The target is an HTH cro/C1-type domain-containing protein.

Target sequence: MIIKPIKSEQDYEKALERLEVIFDSAENTKEGDEADILSMLIDNYENQHYPIEAPDPIEAIKIRMEEMNLKQKDLVGIIGGKSRVSEILNKKKRLTVDMIRELERVLHISASVLVNNYQLSK

Starting minibinder sequence: MDREERRRLAMAYSFLAKYKERYFGEEPSLEDFKEFVSFLDEEGVPPDPGEVKDAVERFFRRRFR

Modelled complex:
């Protein structure tokens, strides 16, 4: 297996084309190992040149609630009473560590996203 | 399907998977992928990594604000 860095847009496009050809290769084969490595190289290039803007913690909560068909009231008892839930979702108050732990458990949002800073609303 | 569309699909999967895995810790479902591709079609997004990157951000944020 030959490891070659992706240093240009042309390298990136060739890696994408190759990955598409071998994407469904069986685990523990030469092509399966190549697919795993190409995915890592492609991911690294994309992170450097086309970084995805992460949602802030409140956006992440709302995105996951929509996917799970949950309403604001469904967070009551998980992160506090009705007033606290409203204050959190409207960016009036910050998340506490206890809230982050419960939201990660219930909504399956990475704690690394939930700890990110965000500007409170006025 | 032609070469450019195939390339757009590969980009779509790459950026969709990155968003879901990095921020929500799960692989995208087939339904997630089909919805994102439909979104790309509706928006007329070309097979360009910068455009697809911006599109995945819009795709997840389209449901609030």
């Amino acid at each position: 297996m030959i490891i070659k860095p992706i240093k240009s847009e042309q390298d990136y496009e060739k890696a994408l084309e190759r990955l598409e050809v071998i994407f469904d290769s069986a685990e523990n084969t030469k092509e399966g190992d190549e697919a795993d490595i190409l995915s890592m190289l492609i991911d690294n290039y994309e992170n450097q040149h086309y970084p995805i803007e992460a949602p802030d913690p409140i956006e992440a909560i709302k995105i996951r609630m929509e996917e799970m068909n949950l309403k604001q009231k469904d967070l009551v008892g998980i992160i506090g009473g009705k007033s606290r839930v409203s204050e959190i979702l409207n960016k009036k108050k910050r998340l506490t560590v206890d809230m982050i732990r419960e939201l990660e458990r219930v909504l399956h949002i990475s704690a690394s996203v939930l700890v990110n800073n965000y500007q409170l609303s006025k | 399907m032609d070469r450019e569309e195939r390339r757009r699909l590969a980009m779509a999967y790459s950026f969709l998977a990155k968003y879901k895995e990095r921020y929500f810790g799960e692989e995208p479902s087939l339904e997630d992928f089909k919805e994102f591709v439909s979104f790309l079609d509706e928006e007329g997004v070309p097979p360009d990594p910068g455009e697809v990157k911006d599109a995945v951000e819009r795709f997840f944020r389209r449901r609030f604000r």

None of these binders has been made or tested, so every structure and binding effect is a computed prediction.

## Round 1: R22S

The predicted binding outlook for R22S is neutral, and the starting design remains the current lead. Binder Arg22 forms a salt bridge with target Asp43 and hydrogen bonds with Asn47 and Ser110. Serine gives these up and only grazes target Glu53, Ala54, Pro55 and Val113. New packing of binder Tyr23 against target Ala60 and Ile63 may offset the loss.

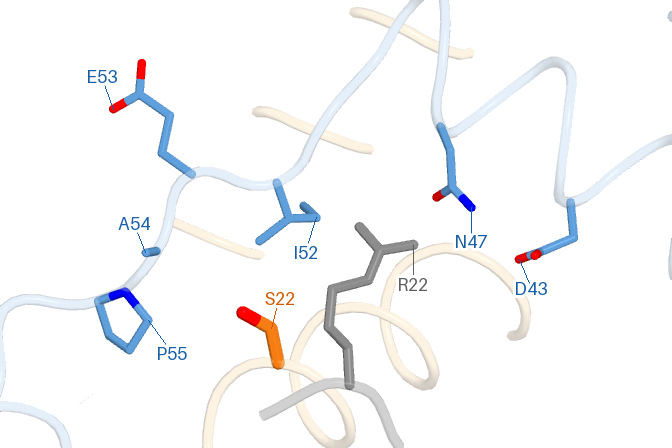
R22S, with the old side chain in gray, the new one in orange, and target residues including Asp43, Asn47 and Glu53 in blue. Dashes in these pictures mark polar contacts in a single prediction; the discussion ignores those that don't recur across predictions.

## Round 2: F15M

Adding F15M to the binder is expected to weaken binding, so it is dropped. Binder Phe15, in helix 1, rests against target Glu46, Tyr50 and Ile52. Methionine loses Ile52, and binder Glu57 also loses contact with target Glu53. A flat ring probably fills this site better than a flexible chain.

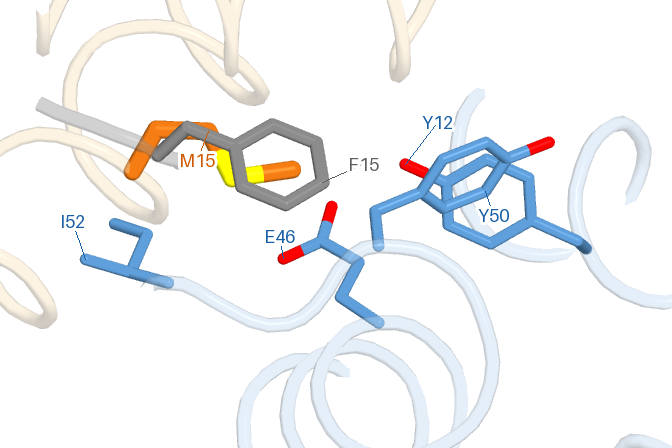
F15M beside target Tyr12, Glu46, Tyr50 and Ile52.

## Round 3: F15S and K20E

The predicted effect of F15S with K20E is much weaker binding, and neither is kept. The variant cannot be placed reliably on the target, so its contacts are unknown. Serine removes the binder's Phe15 ring, while glutamate reverses the charge that pairs binder Lys20 with target Glu67. Either could be responsible.

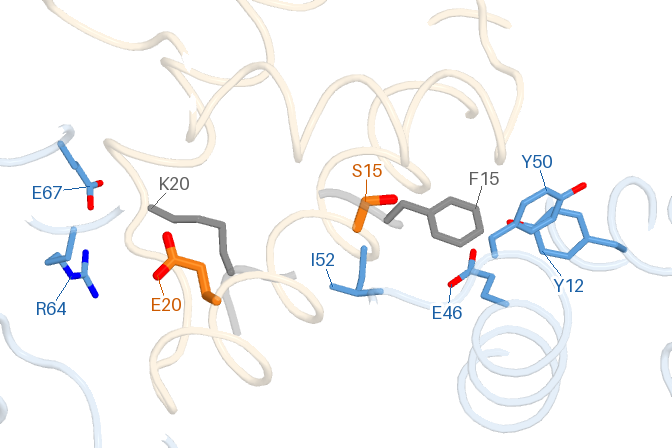
F15S and K20E, with target Glu46, Tyr50, Ile52, Arg64 and Glu67.

## Round 4: F60W

F60W yields a binder predicted to grip the target less firmly than the current lead, and is set aside. Both rings lie against target Ile63 from helix 3, so the extra bulk finds no new partner. The contacts do not explain the decline.

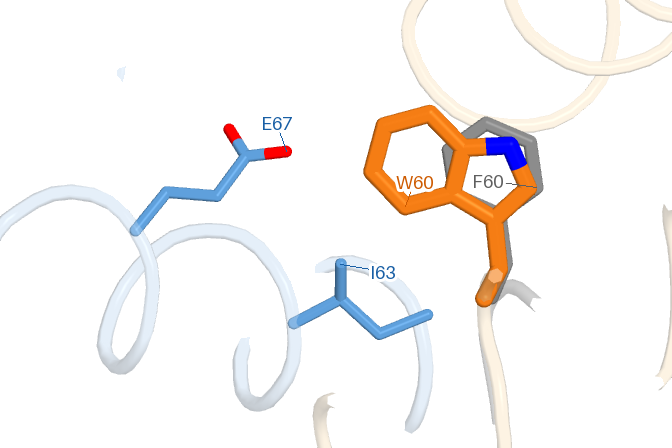
F60W near target Ile63 and Glu67.

## Round 5: K20Y and E26D

For the variant with K20Y and E26D, we'd expect weaker binding than the current lead's, so both are discarded. Binder Tyr20 replaces a salt bridge to target Glu67 with a hydrogen bond, while Asp26 in the binder's loop preserves the bridge to target Arg64. The lost positive charge is a plausible cause, but the shorter acid may also matter.

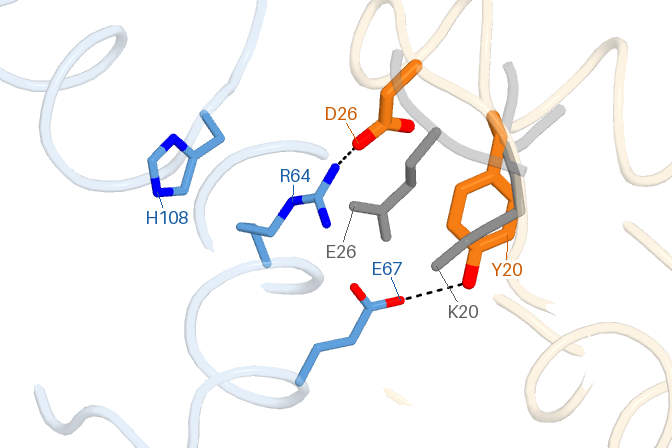
K20Y and E26D, with target Arg64, Glu67 and His108.

## Round 6: K53R

The predicted binding outlook for K53R is positive, and this variant becomes the current lead. Like lysine, binder Arg53 lies along target Tyr50, Pro51 and Ile52, but it adds a hydrogen bond to the Pro51 backbone. Arginine's reach and multiple donors may help it engage this loop. Binder Lys18 also gains a hydrogen bond to the backbone of target Asp43.

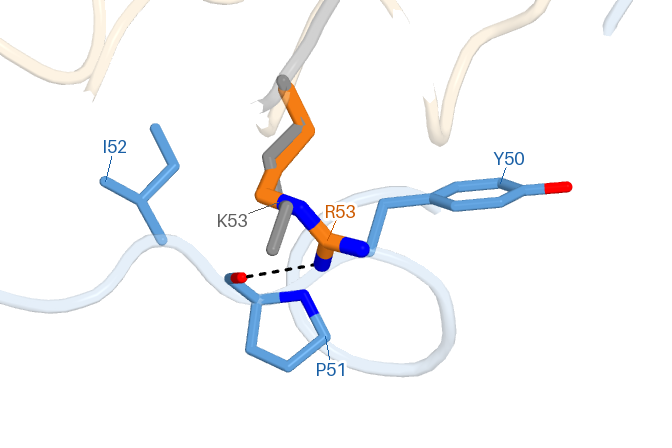
K53R beside target Tyr50, Pro51 and Ile52.

## Round 7: D41K

Adding D41K is predicted to loosen binding, so the current lead stands. Binder position 41, in helix 2, makes no lasting target contact with either side chain. Binder Asp32 comes near the similarly charged target Glu67, which suggests an indirect cost, but favorable contacts also appear and the cause is unclear.

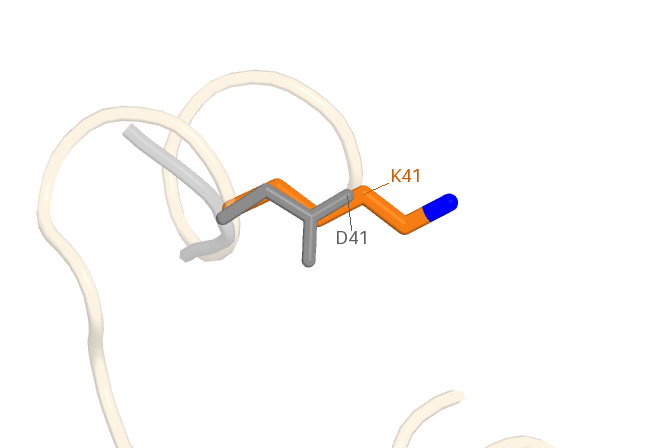
D41K, with no target residue close enough to be drawn.

## Round 8: R6N

The expected effect of R6N is that binding gets neither stronger nor weaker, and it is not adopted. Asparagine still touches target Glu20 but loses arginine's salt bridge to it, and binder Arg3 loses its bridge to target Glu17. These charge pairs appear to contribute little, perhaps because water competes for them.

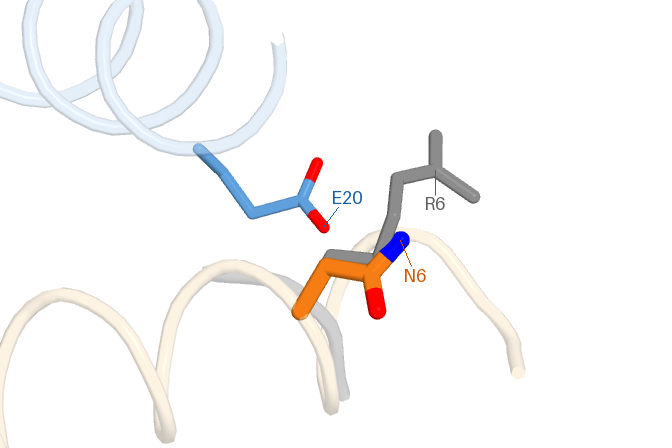
R6N next to target Glu20.

## Round 9: P49R

P49R yields a binder predicted to hold the target far less firmly than the current lead, and is dropped. Binder Pro49 sits against target Tyr12 and Tyr50. Arginine keeps both, hydrogen-bonds to Tyr12, and reaches target Leu16 and Glu46, forming a salt bridge with the latter. However, binder Ala10 and Met11 lose their packing against Leu16. The long side chain may crowd helix 1 off this hydrophobic contact.

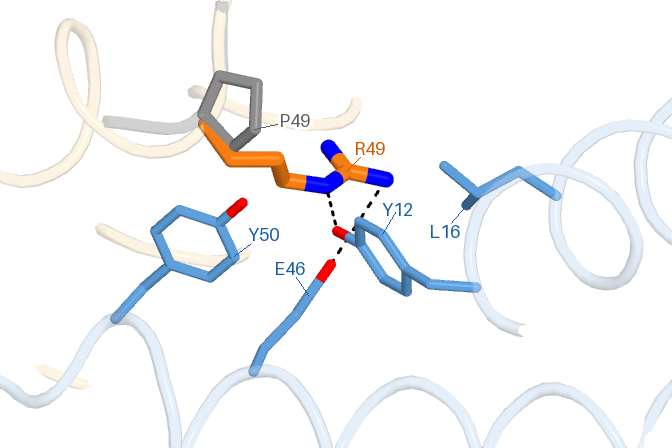
P49R, with the old binder laid onto the new pose, near target Tyr12, Leu16, Glu46 and Tyr50.

## Round 10: R53Q

For the R53Q variant, we'd expect much weaker binding than the current lead's, so arginine stays. Glutamine hydrogen-bonds to the backbone of target Tyr50 and Pro51 but loses arginine's packing against Pro51 and Ile52. Binder Tyr13 also parts from target Phe23. Hydrogen bonds alone apparently cannot replace a long, positive side chain here.

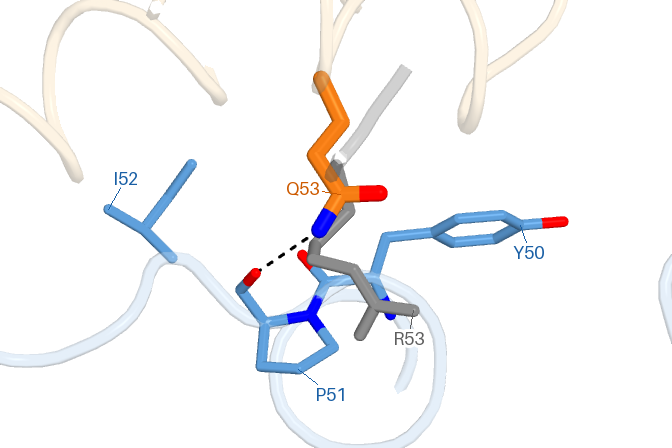
R53Q beside target Tyr50, Pro51 and Ile52.

## Round 11: R53F

The predicted binding outlook for R53F is strongly negative, and it is discarded. Phenylalanine still covers target Tyr50, Pro51 and Ile52, but lacks arginine's charge and its hydrogen bond to the backbone. Binder Tyr13, Phe15 and Tyr19 all lose some packing. Together with R53Q, this suggests that positive charge matters at this position, which would suit such an acidic target.

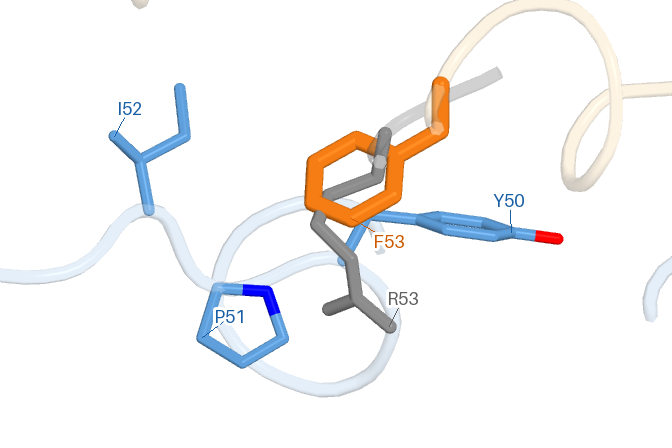
R53F beside target Tyr50, Pro51 and Ile52.

## Round 12: F64L

Adding F64L is expected to tighten binding, and it joins K53R in the current lead. Binder Phe64 touches target Lys62 and Ile63, while leucine keeps both and also meets Glu59. The smaller, branched side chain may fit more closely against this target helix.

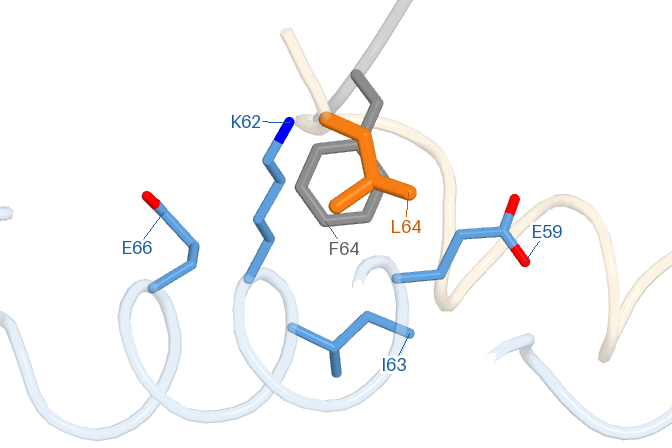
F64L with target Glu59, Lys62, Ile63 and Glu66.

## Round 13: K20R and Y23W

The predicted effect of K20R with Y23W is stronger binding, and both are carried forward. Binder Arg20 behaves like lysine, pairing with target Glu67 while close to the positive Arg64.

Binder Tyr23 contacts target Ala54, Pro55 and Val113 and shares a backbone hydrogen bond with Ser110. Tryptophan leaves Val113 and Ser110, spreads across target Glu53 through Asp56, Glu59, Ala60 and Ile63, and hydrogen-bonds to the Glu53 backbone. Binder Phe24 takes over the Ser110 bond, while binder Arg22 loses its bridge to target Asp43. The broader ring is a plausible source of the gain, although neither mutation is tried alone.

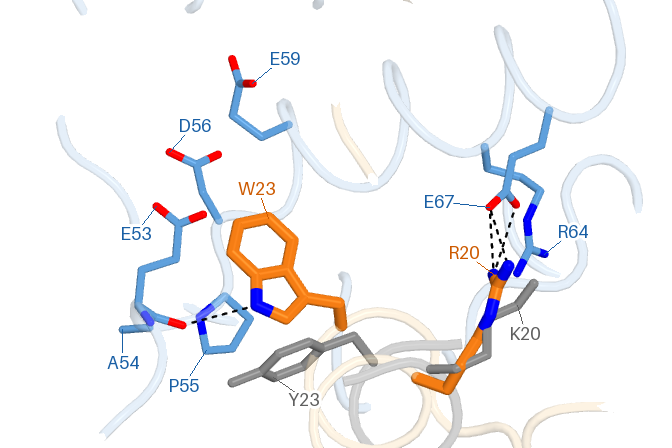
K20R and Y23W, with target Glu53 through Asp56, Glu59, Arg64 and Glu67.

## Round 14: R22M

R22M yields a binder predicted to grip about as firmly as the current lead, which is retained. Methionine keeps arginine's packing against target Ile52 and loses the hydrogen bond to Asn47. As with R22S, the polar contacts of binder Arg22 seem dispensable.

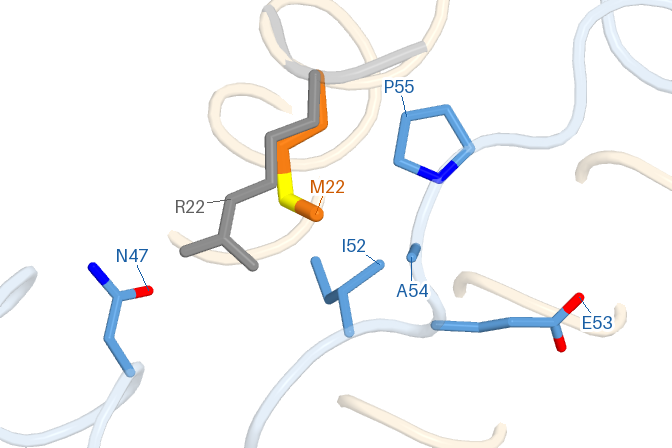
R22M near target Asn47 and Ile52 through Pro55.

## Round 15: R53K

For the R53K variant, we'd expect binding on par with the current lead's, so Arg53 stays in the binder. Lysine keeps the packing along target Tyr50, Pro51 and Ile52 without the hydrogen bond to Pro51. Arginine's advantage in round 6 therefore seems to depend on the rest of the binder, and the length and charge the two share may matter more than that bond.

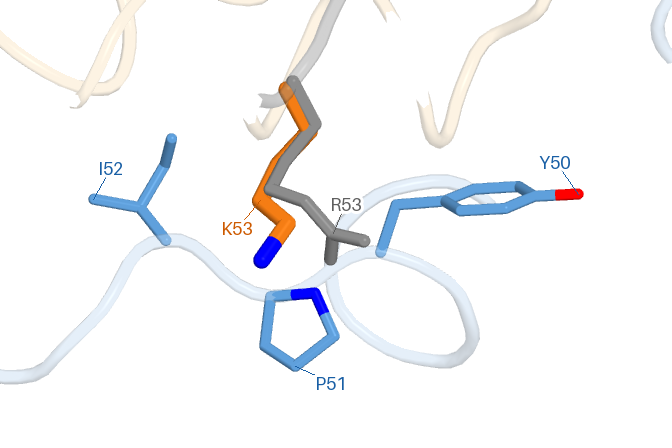
R53K beside target Tyr50, Pro51 and Ile52.

## Round 16: G50Q and R63F

The predicted binding outlook for G50Q with R63F is neutral, and neither is adopted. Binder Gln50 settles against target Tyr50, which glycine only brushes, and binder Phe63 touches target Glu66 as arginine does. Both mutations may be harmless, or their effects may cancel.

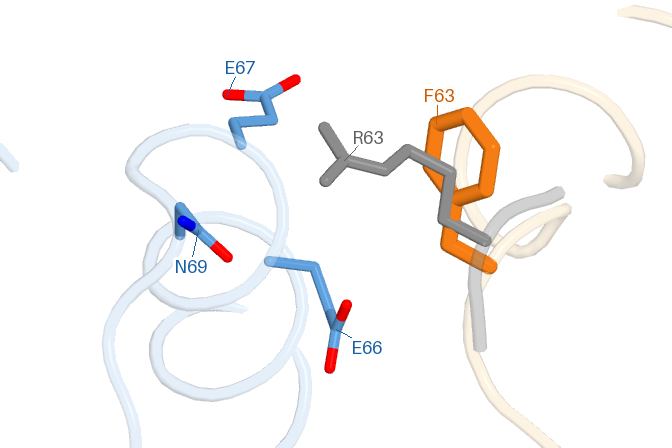
R63F near target Glu66, Glu67 and Asn69.

## Round 17: K18R and W23Y

Adding K18R and W23Y is expected to weaken binding, so both are dropped. Binder Arg18 keeps lysine's salt bridge to target Asp43 but loses the one to Glu46. Binder Tyr23 returns to target Val113 and Ser110, giving up tryptophan's reach to Glu59, Ala60 and Ile63. This fits a preference for tryptophan, though K18R could also account for it.

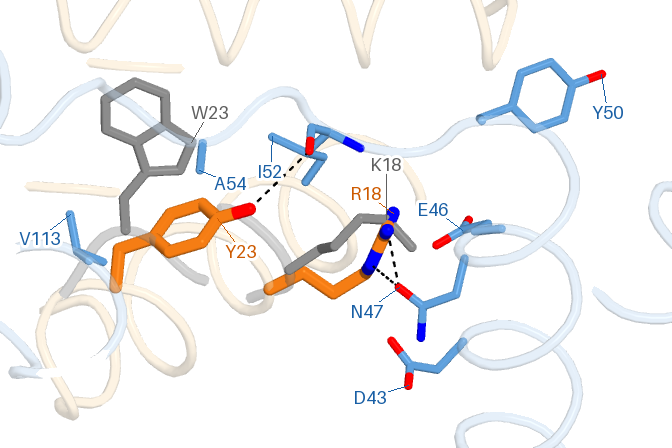
K18R and W23Y, with target Asp43, Glu46, Asn47, Ile52, Ala54 and Val113.

## Round 18: P49A

The expected effect of P49A is that binding stays about the same, and the current lead is unchanged. Alanine touches target Tyr12 and Tyr50 just as proline does. Set against P49R, this suggests that small size matters more than the proline ring itself.

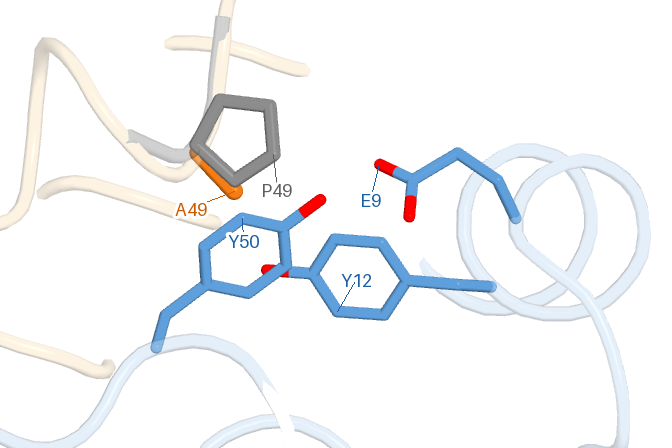
P49A beside target Glu9, Tyr12 and Tyr50.

## The final design

The best design carries K20R, Y23W, K53R and F64L. It is predicted to bind far better than the starting design, with a confidently modelled interface.

Final sequence: MDREERRRLAMAYSFLAKYRERWFGEEPSLEDFKEFVSFLDEEGVPPDPGEVRDAVERFFRRRLR

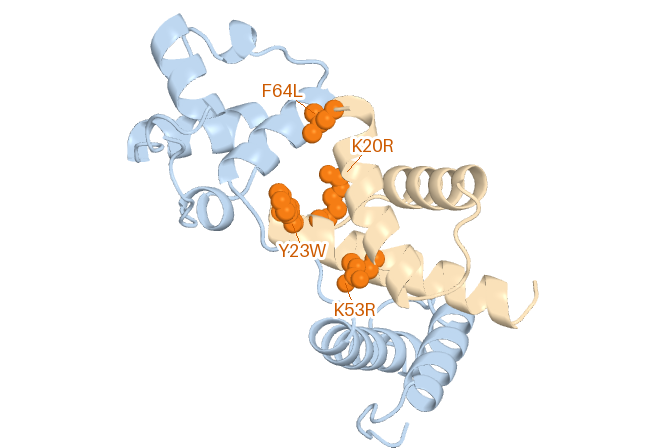
The final complex, with the target in pale blue, the binder in pale orange and the side chains that differ from the start as orange spheres.

## What this target wants

Along the target's loop from Tyr50 to Asp56, the predictions favor phenylalanine at binder position 15, a compact residue at 49, and arginine or lysine at 53. Toward the target helix bearing Ile63, they favor binder Phe60 and Leu64, along with Trp23 and Arg20, which are supported only as a pair. Binder Lys18 and Glu26 supply salt bridges, though neither is varied alone, while positions 6 and 22 tolerate the replacements tried.

The predictions argue against removing the ring at binder position 15, enlarging the one at 60, placing arginine at 49 or lysine at 41, and giving up the positive charge at 53 or, less certainly, at 20.